# Side-chain replacements in a minibinder against a bis(5'-nucleosyl)-tetraphosphatase

The target was an asymmetrical bis(5'-nucleosyl)-tetraphosphatase from Gammaproteobacteria, a type of enzyme that cleaves dinucleoside tetraphosphates.

Target sequence: MVLSAGVVVIRREGESCRFLLLRVFNYWDFPKGEVEPGEDPLVAARREVREETGIAELEFPWGEIFVETEPYGSSRRRKVARYYLAETAVREVELPVNPELGRPEHDEYRWASYEEARRLLGERVGKVLRWAAERSGCR

The site comprised a strand-and-loop segment from Val24 to Lys32, a largely basic stretch from Tyr72 to Lys79, a loop from Glu100 to Glu105, and Arg124 on a helix. The binder was a helical protein of 65 residues.

Starting sequence: DEEKEKEYKELIDRLKEYLKKRGSLSPKEKKEIKLILKHMNDNFPEFIAENPESQKIVKKARELV

The two are predicted to dock like this:
Amino acid sequence: MVLSAGVVVIRREGESCRFLLLRVFNYWDFPKGEVEPGEDPLVAARREVREETGIAELEFPWGEIFVETEPYGSSRRRKVARYYLAETAVREVELPVNPELGRPEHDEYRWASYEEARRLLGERVGKVLRWAAERSGCR
Amino acid sequence: DEEKEKEYKELIDRLKEYLKKRGSLSPKEKKEIKLILKHMNDNFPEFIAENPESQKIVKKARELV
């Protein structure tokens, strides 16, 4: 079982919220990556957000709460994804070039509204979005 | 759904093209294969599990990287 750790990163816009999404091919997700051997999952989640988006300034006003997906992936490589919930005032996102690809690994980023995120995310990650909205009060 | 299946087939076709090139793959092409394999495992696990031809293609692609 492989554990990935990521963060639902929220940015306040007045009364509404924006959710940070990244796209690879035709699929959207929150920033996340695999937890390394011996690495604390929250440390991994922060690292992956920084590496994938350039954002290091995350606040956890709801505590270090998280949700985990049901196991997914092939029988050969089953995964669970843990998503923490954080807030940032940082707006600027930087998608780093992967030197082996000569381009960013992620094709696009978006600060999505709740309604937009609901339409872009698949079922597995859509459950994470709903959890995050319920816990944060963001719509 | 039909859009998900279409994307899956396109990714499988891309892997097949790489399999034809085996011994002439660049490091960039090998990294692209790794990215495709990860994406398929994360987002298409049921389709892989239900399709023996796709399982074979994926297995061969893993051996190239």

All structures and changes in binding described here came from prediction, not experiment. Each candidate was made from the best design so far and compared with it.

## E7N

The first candidate replaced Glu7, in the binder's first helix, with asparagine. The starting design had no reliable placement on the target, so the glutamate had no assignable contacts.

Predicted affinity rose, and E7N was carried forward. The binder now took a defined position, with Asn7 lying against the target's Asn26 and hydrogen-bonding to it. A short, neutral amide probably suited this loop better than a longer, charged side chain.

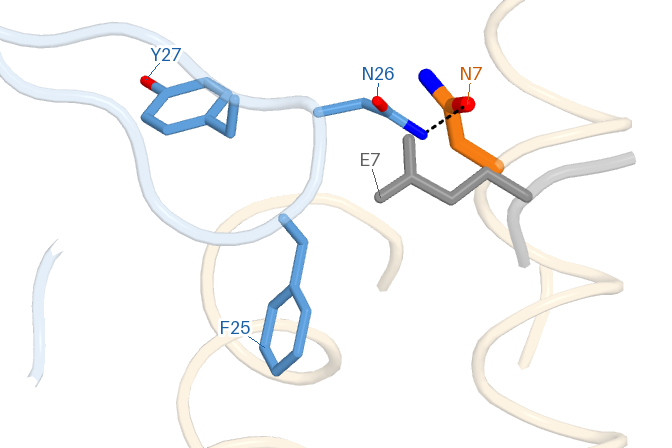
E7N beside the target's Phe25, Asn26 and Tyr27, with the old side chain gray, the new one orange and target residues blue. These views use one predicted model apiece and draw its polar contacts as dashes; the text counts only contacts that most of the models share.

## P45R

The binder's Pro45, in the second helix, rested against the target's Gly73 and Ser74. This candidate put arginine there.

Predicted affinity fell sharply, and the binder no longer had a dependable pose. Proline's compact ring probably fitted close to the loop, whereas arginine brought length and positive charge to an already basic region.

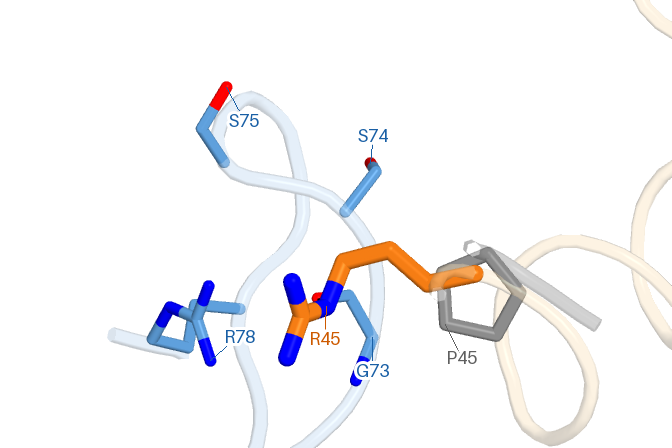
P45R with the target's Gly73, Ser74, Ser75 and Arg78.

## D13S

Serine replaced Asp13, a residue of the binder's first helix with no persistent target contact.

Predicted affinity was essentially unchanged, and the replacement was not kept. Serine found no steady partner either, as would suit a position outside the interface.

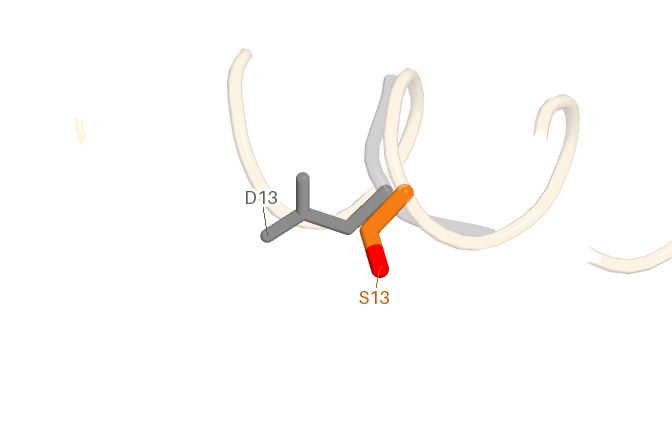
D13S, with no target residue near enough to be drawn.

## N43H

Asn43, in the binder's second helix, lay against the target's Tyr27 and was changed to histidine.

The candidate was expected to bind about as well as before, so asparagine stayed. His43 touched the same tyrosine, and its small, polar ring apparently offered little that the amide had not.

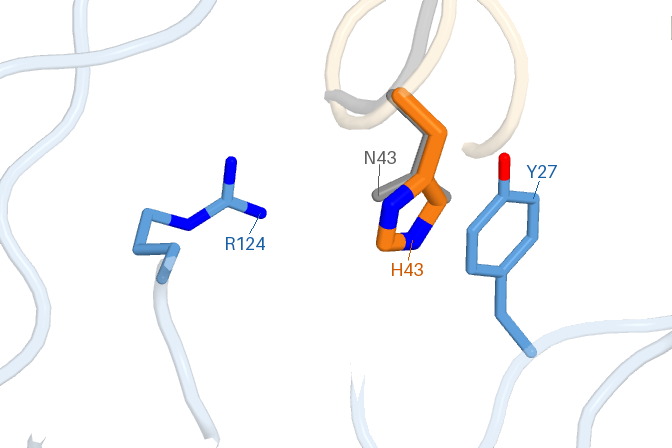
N43H with the target's Tyr27 and Arg124.

## R14H

In the binder's first helix, Arg14 leaned on the target's Phe25. Histidine took its place.

This was expected to hurt binding, and the pose became uncertain. Arginine can lay its long chain and flat, charged tip across an aromatic ring, and histidine may have been too short to do the same.

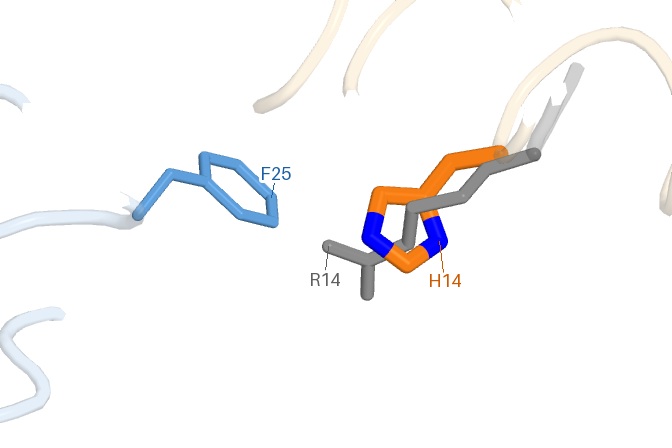
R14H next to the target's Phe25.

## E32T

The binder's Glu32, in the second helix, formed a salt bridge with the target's Arg103. It was replaced with threonine.

Predicted affinity was far lower, with no reliable placement on the target. Threonine lacks the charge and reach for that bridge, and its branching near the backbone may also have made the helix less stable.

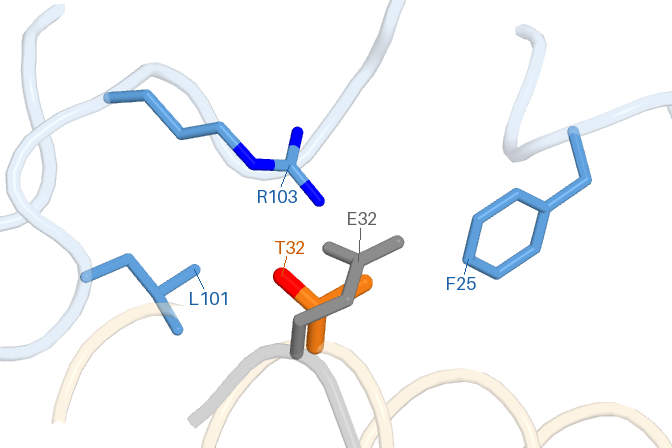
E32T with the target's Phe25, Leu101 and Arg103.

## R62F

Arg62, in the binder's third helix, touched the target's Arg76, bringing like charges together. This candidate substituted phenylalanine.

Predicted affinity fell, and the complex lost its defined arrangement. Removing a repulsion might have seemed useful, so the contacts did not explain the result. A wholly nonpolar ring may have been poorly suited to such polar surroundings.

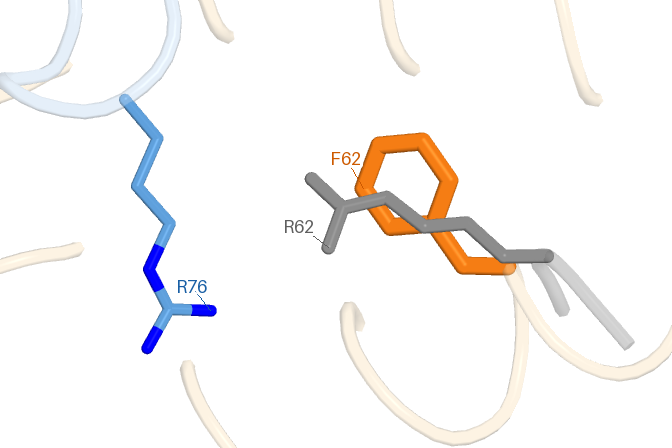
R62F beside the target's Arg76.

## N43Y

The binder's Asn43, still resting on the target's Tyr27, was next changed to tyrosine.

The replacement was expected to help, and it joined E7N in the best design so far. Tyr43 kept the same partner. Its larger ring probably covered Tyr27 more fully than either asparagine or histidine had.

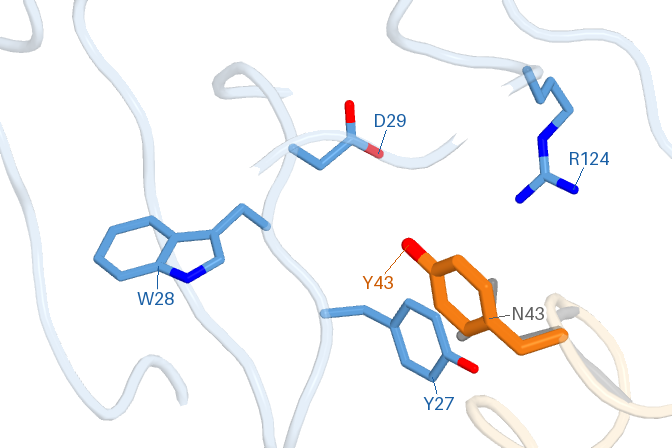
N43Y with the target's Tyr27, Trp28, Asp29 and Arg124.

## D42Q

Asp42, in the binder's second helix, touched the target's Tyr72 and Lys79, formed a salt bridge with that lysine, and made a backbone hydrogen bond to the target's Arg124. Glutamine was tried here.

Predicted affinity dropped steeply, and no trustworthy pose remained. Glutamine removed the negative charge facing Lys79 and lengthened a closely surrounded side chain. Either change could have been responsible.

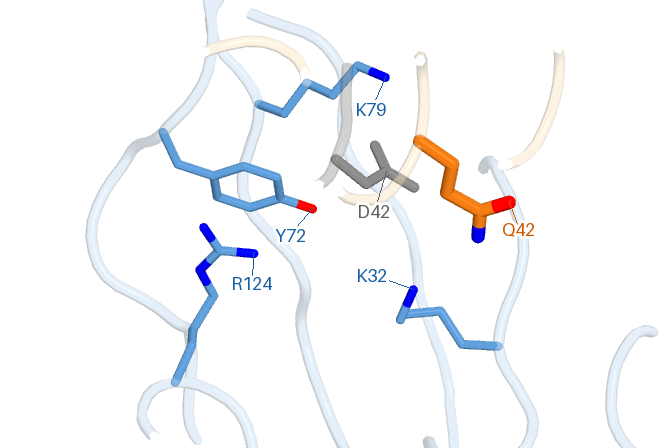
D42Q among the target's Lys32, Tyr72, Lys79 and Arg124.

## N7L

Leucine replaced the binder's Asn7, which lay against the target's Asn26 and hydrogen-bonded to it.

This was expected to hurt badly, and the binder's placement became uncertain. Leucine is similar in size and shape to asparagine, but its side chain cannot hydrogen-bond. Together with the original glutamate, it suggested a preference for a short, neutral, polar group.

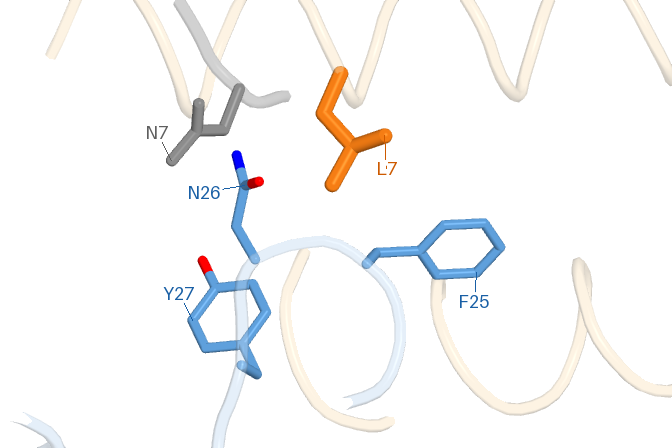
N7L with the target's Phe25, Asn26 and Tyr27.

## N41Q

From the second helix, the binder's Asn41 hydrogen-bonded to the backbone of the target's Ser74 and Arg77, and to the Ser74 side chain. Glutamine kept the amide and added a methylene.

Predicted affinity was much lower, and the model no longer settled on a pose. Hydrogen bonds to backbone leave little freedom in distance or angle, so the extra length probably put the amide out of register.

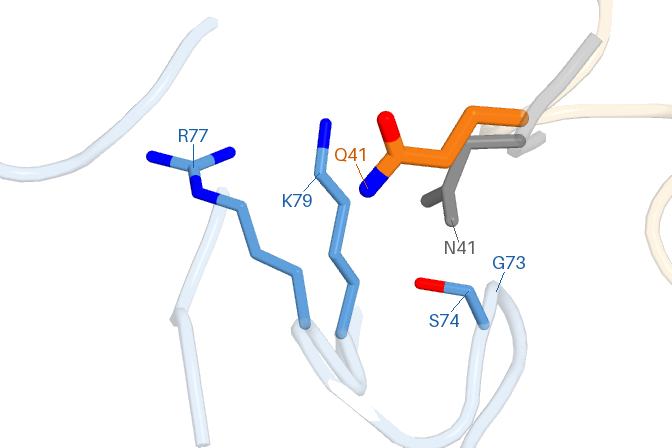
N41Q with the target's Gly73, Ser74, Arg77 and Lys79.

## H39M

His39, in the binder's second helix, sat against the target's Phe25 and Tyr27. It was exchanged for methionine.

Predicted affinity fell a long way, leaving no well-defined complex. Methionine is a plausible partner for aromatic residues, but its flexible chain may have failed to reproduce the fit of a flat, rigid ring.

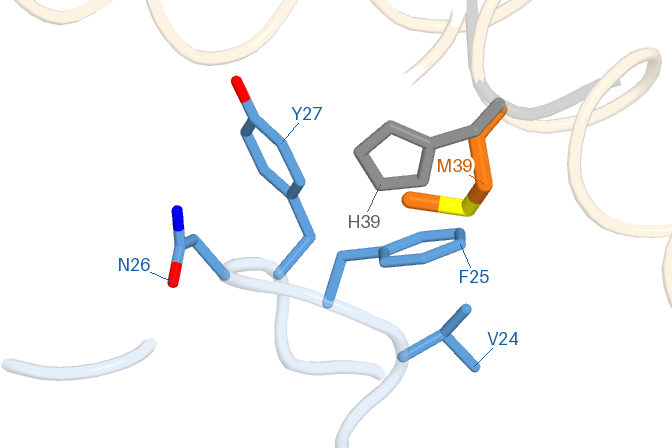
H39M with the target's Val24, Phe25, Asn26 and Tyr27.

## Y43S

The binder's Tyr43, in contact with the target's Tyr27, was shortened to serine.

A large loss of affinity was predicted, along with loss of a reliable pose. Serine was probably too small to cover Tyr27. This fitted the other variants, with asparagine and histidine roughly equivalent and the larger tyrosine preferred.

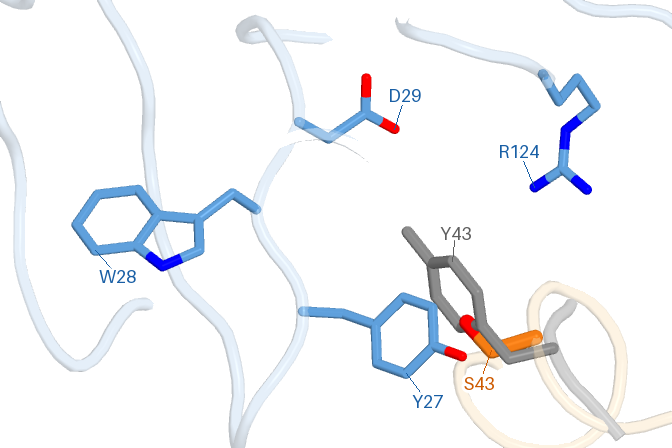
Y43S with the target's Tyr27, Trp28, Asp29 and Arg124.

## F44H

Phe44, in the binder's second helix, also lay against the target's Tyr27. This candidate made it a histidine.

Predicted affinity rose markedly, and the best design so far became E7N/N43Y/F44H. His44 kept the ring contact and added a hydrogen bond to Tyr27. The binder's first helix gained contacts too: Asn7 and Leu11 now touched Tyr27, and Glu10 hydrogen-bonded to the target's Asn26. The smaller, polar ring may have let both helices settle more closely around this segment.

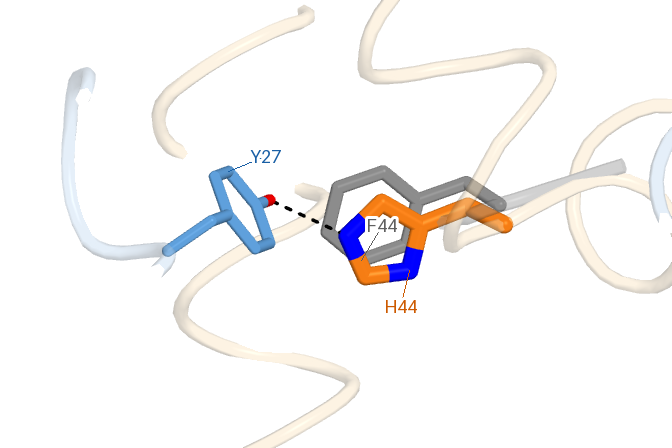
F44H against the target's Tyr27.

## E32F

In this design, the binder's Glu32 touched the target's Leu101 as well as forming its salt bridge with Arg103. Phenylalanine was substituted.

Predicted affinity was lower, and glutamate stayed. Phe32 lay against the target's Phe25 instead of the former partners. That aromatic contact apparently did not make up for the lost ones.

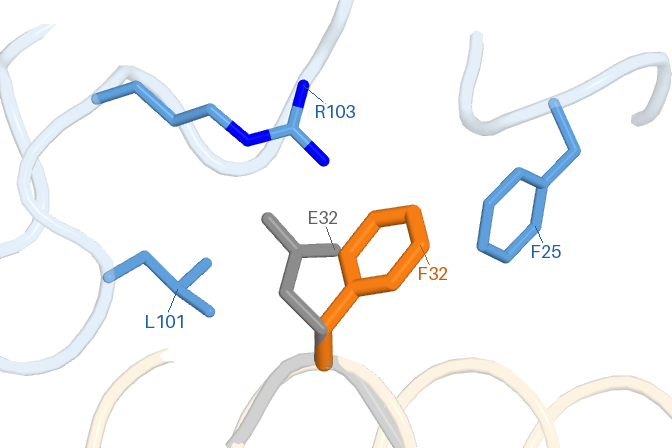
E32F with the target's Phe25, Leu101 and Arg103.

## E32K

Lysine reversed the charge of the binder's Glu32, the partner of the target's Leu101 and Arg103.

This was expected to hurt, and it was not kept. Lys32 of the binder touched the target's Phe25 and put a positive charge near Arg103. Threonine, phenylalanine and lysine all lacked the negative charge needed for the salt bridge, the simplest explanation for their shared decline.

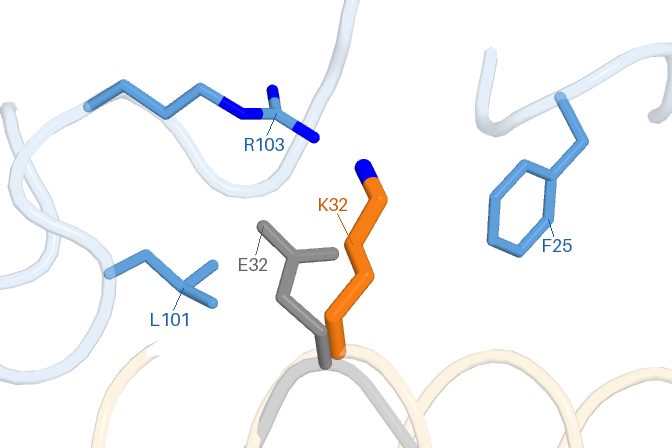
E32K with the target's Phe25, Leu101 and Arg103.

## K28Q

Lys28, in the binder's second helix, rested on the target's Leu101 and was replaced with glutamine.

Predicted affinity hardly moved, and lysine was retained. Gln28 touched the same leucine, suggesting that the contact depended on the side chain's aliphatic portion more than its charge.

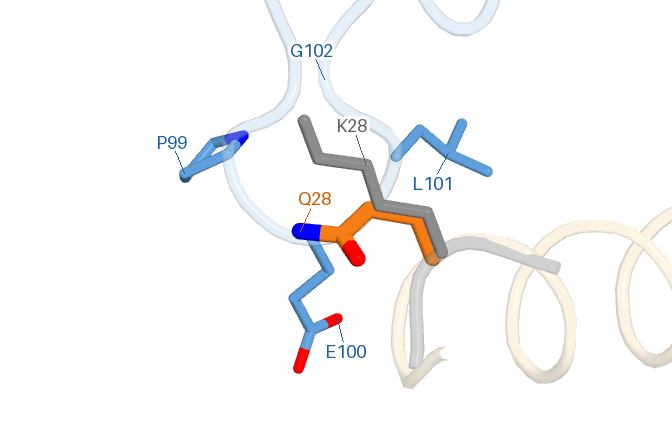
K28Q with the target's Pro99, Glu100, Leu101 and Gly102.

## R62Y

Tyrosine replaced the binder's Arg62, which still lay against the like-charged Arg76 of the target.

Predicted affinity stayed about level, so arginine remained. Tyr62 instead touched the target's Arg77 and hydrogen-bonded to it, apparently an even trade. The hydroxyl might explain why tyrosine was tolerated where phenylalanine had not been, but the two were tried in different backgrounds.

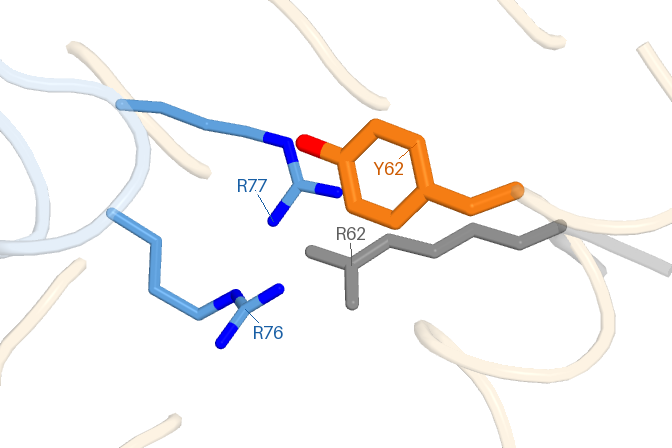
R62Y with the target's Arg76 and Arg77.

## The resulting design

The best design overall was E7N/N43Y/F44H. Its predicted affinity was far higher than that of the start, and its interface was modelled with confidence.

Final sequence: DEEKEKNYKELIDRLKEYLKKRGSLSPKEKKEIKLILKHMNDYHPEFIAENPESQKIVKKARELV

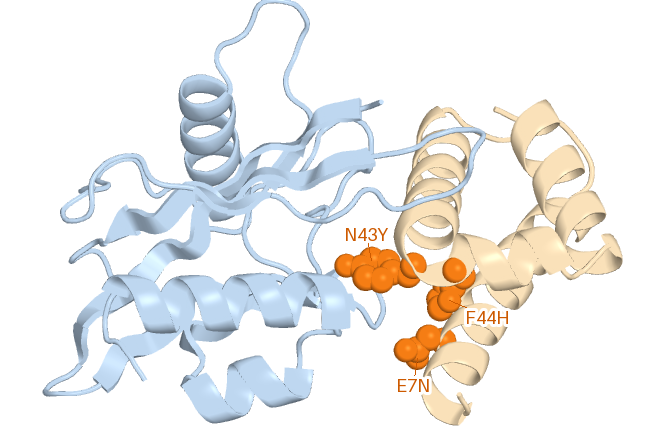
The final complex, with the target pale blue, the binder pale orange and the side chains that differ from the start as orange spheres.

## What this target wants from a binder

The predictions favored close, partly polar packing around the target's Phe25, Asn26 and Tyr27, where every retained replacement made contact. On the binder, this meant a short, neutral amide at position 7, a large aromatic ring at 43 and a ring able to hydrogen-bond at 44. Arg14 and His39 were each preferred to the one alternative tried. The binder's Leu11, Leu35 and Ile36 also lay against Phe25, but were never varied.

Along the target's Tyr72 to Lys79 stretch, the models favored short side chains on the binder: Asn41 to hydrogen-bond to the loop backbone, Asp42 to pair with Lys79, and Pro45 to sit against Gly73 and Ser74. At the target's Arg103, they favored a negative partner, the binder's Glu32. The binder's Lys31 made an untested salt bridge with the target's Glu100. Binder positions 13 and 28 tolerated the polar replacements tried, and 62 accepted tyrosine, though not phenylalanine in an earlier design.

The changes to avoid, by these predictions, were longer side chains at binder positions 41, 42 and 45, loss of negative charge at 32 or 42, a nonpolar residue at 7, a very small one at 43, and loss of the long arginine at 14 or the ring at 39.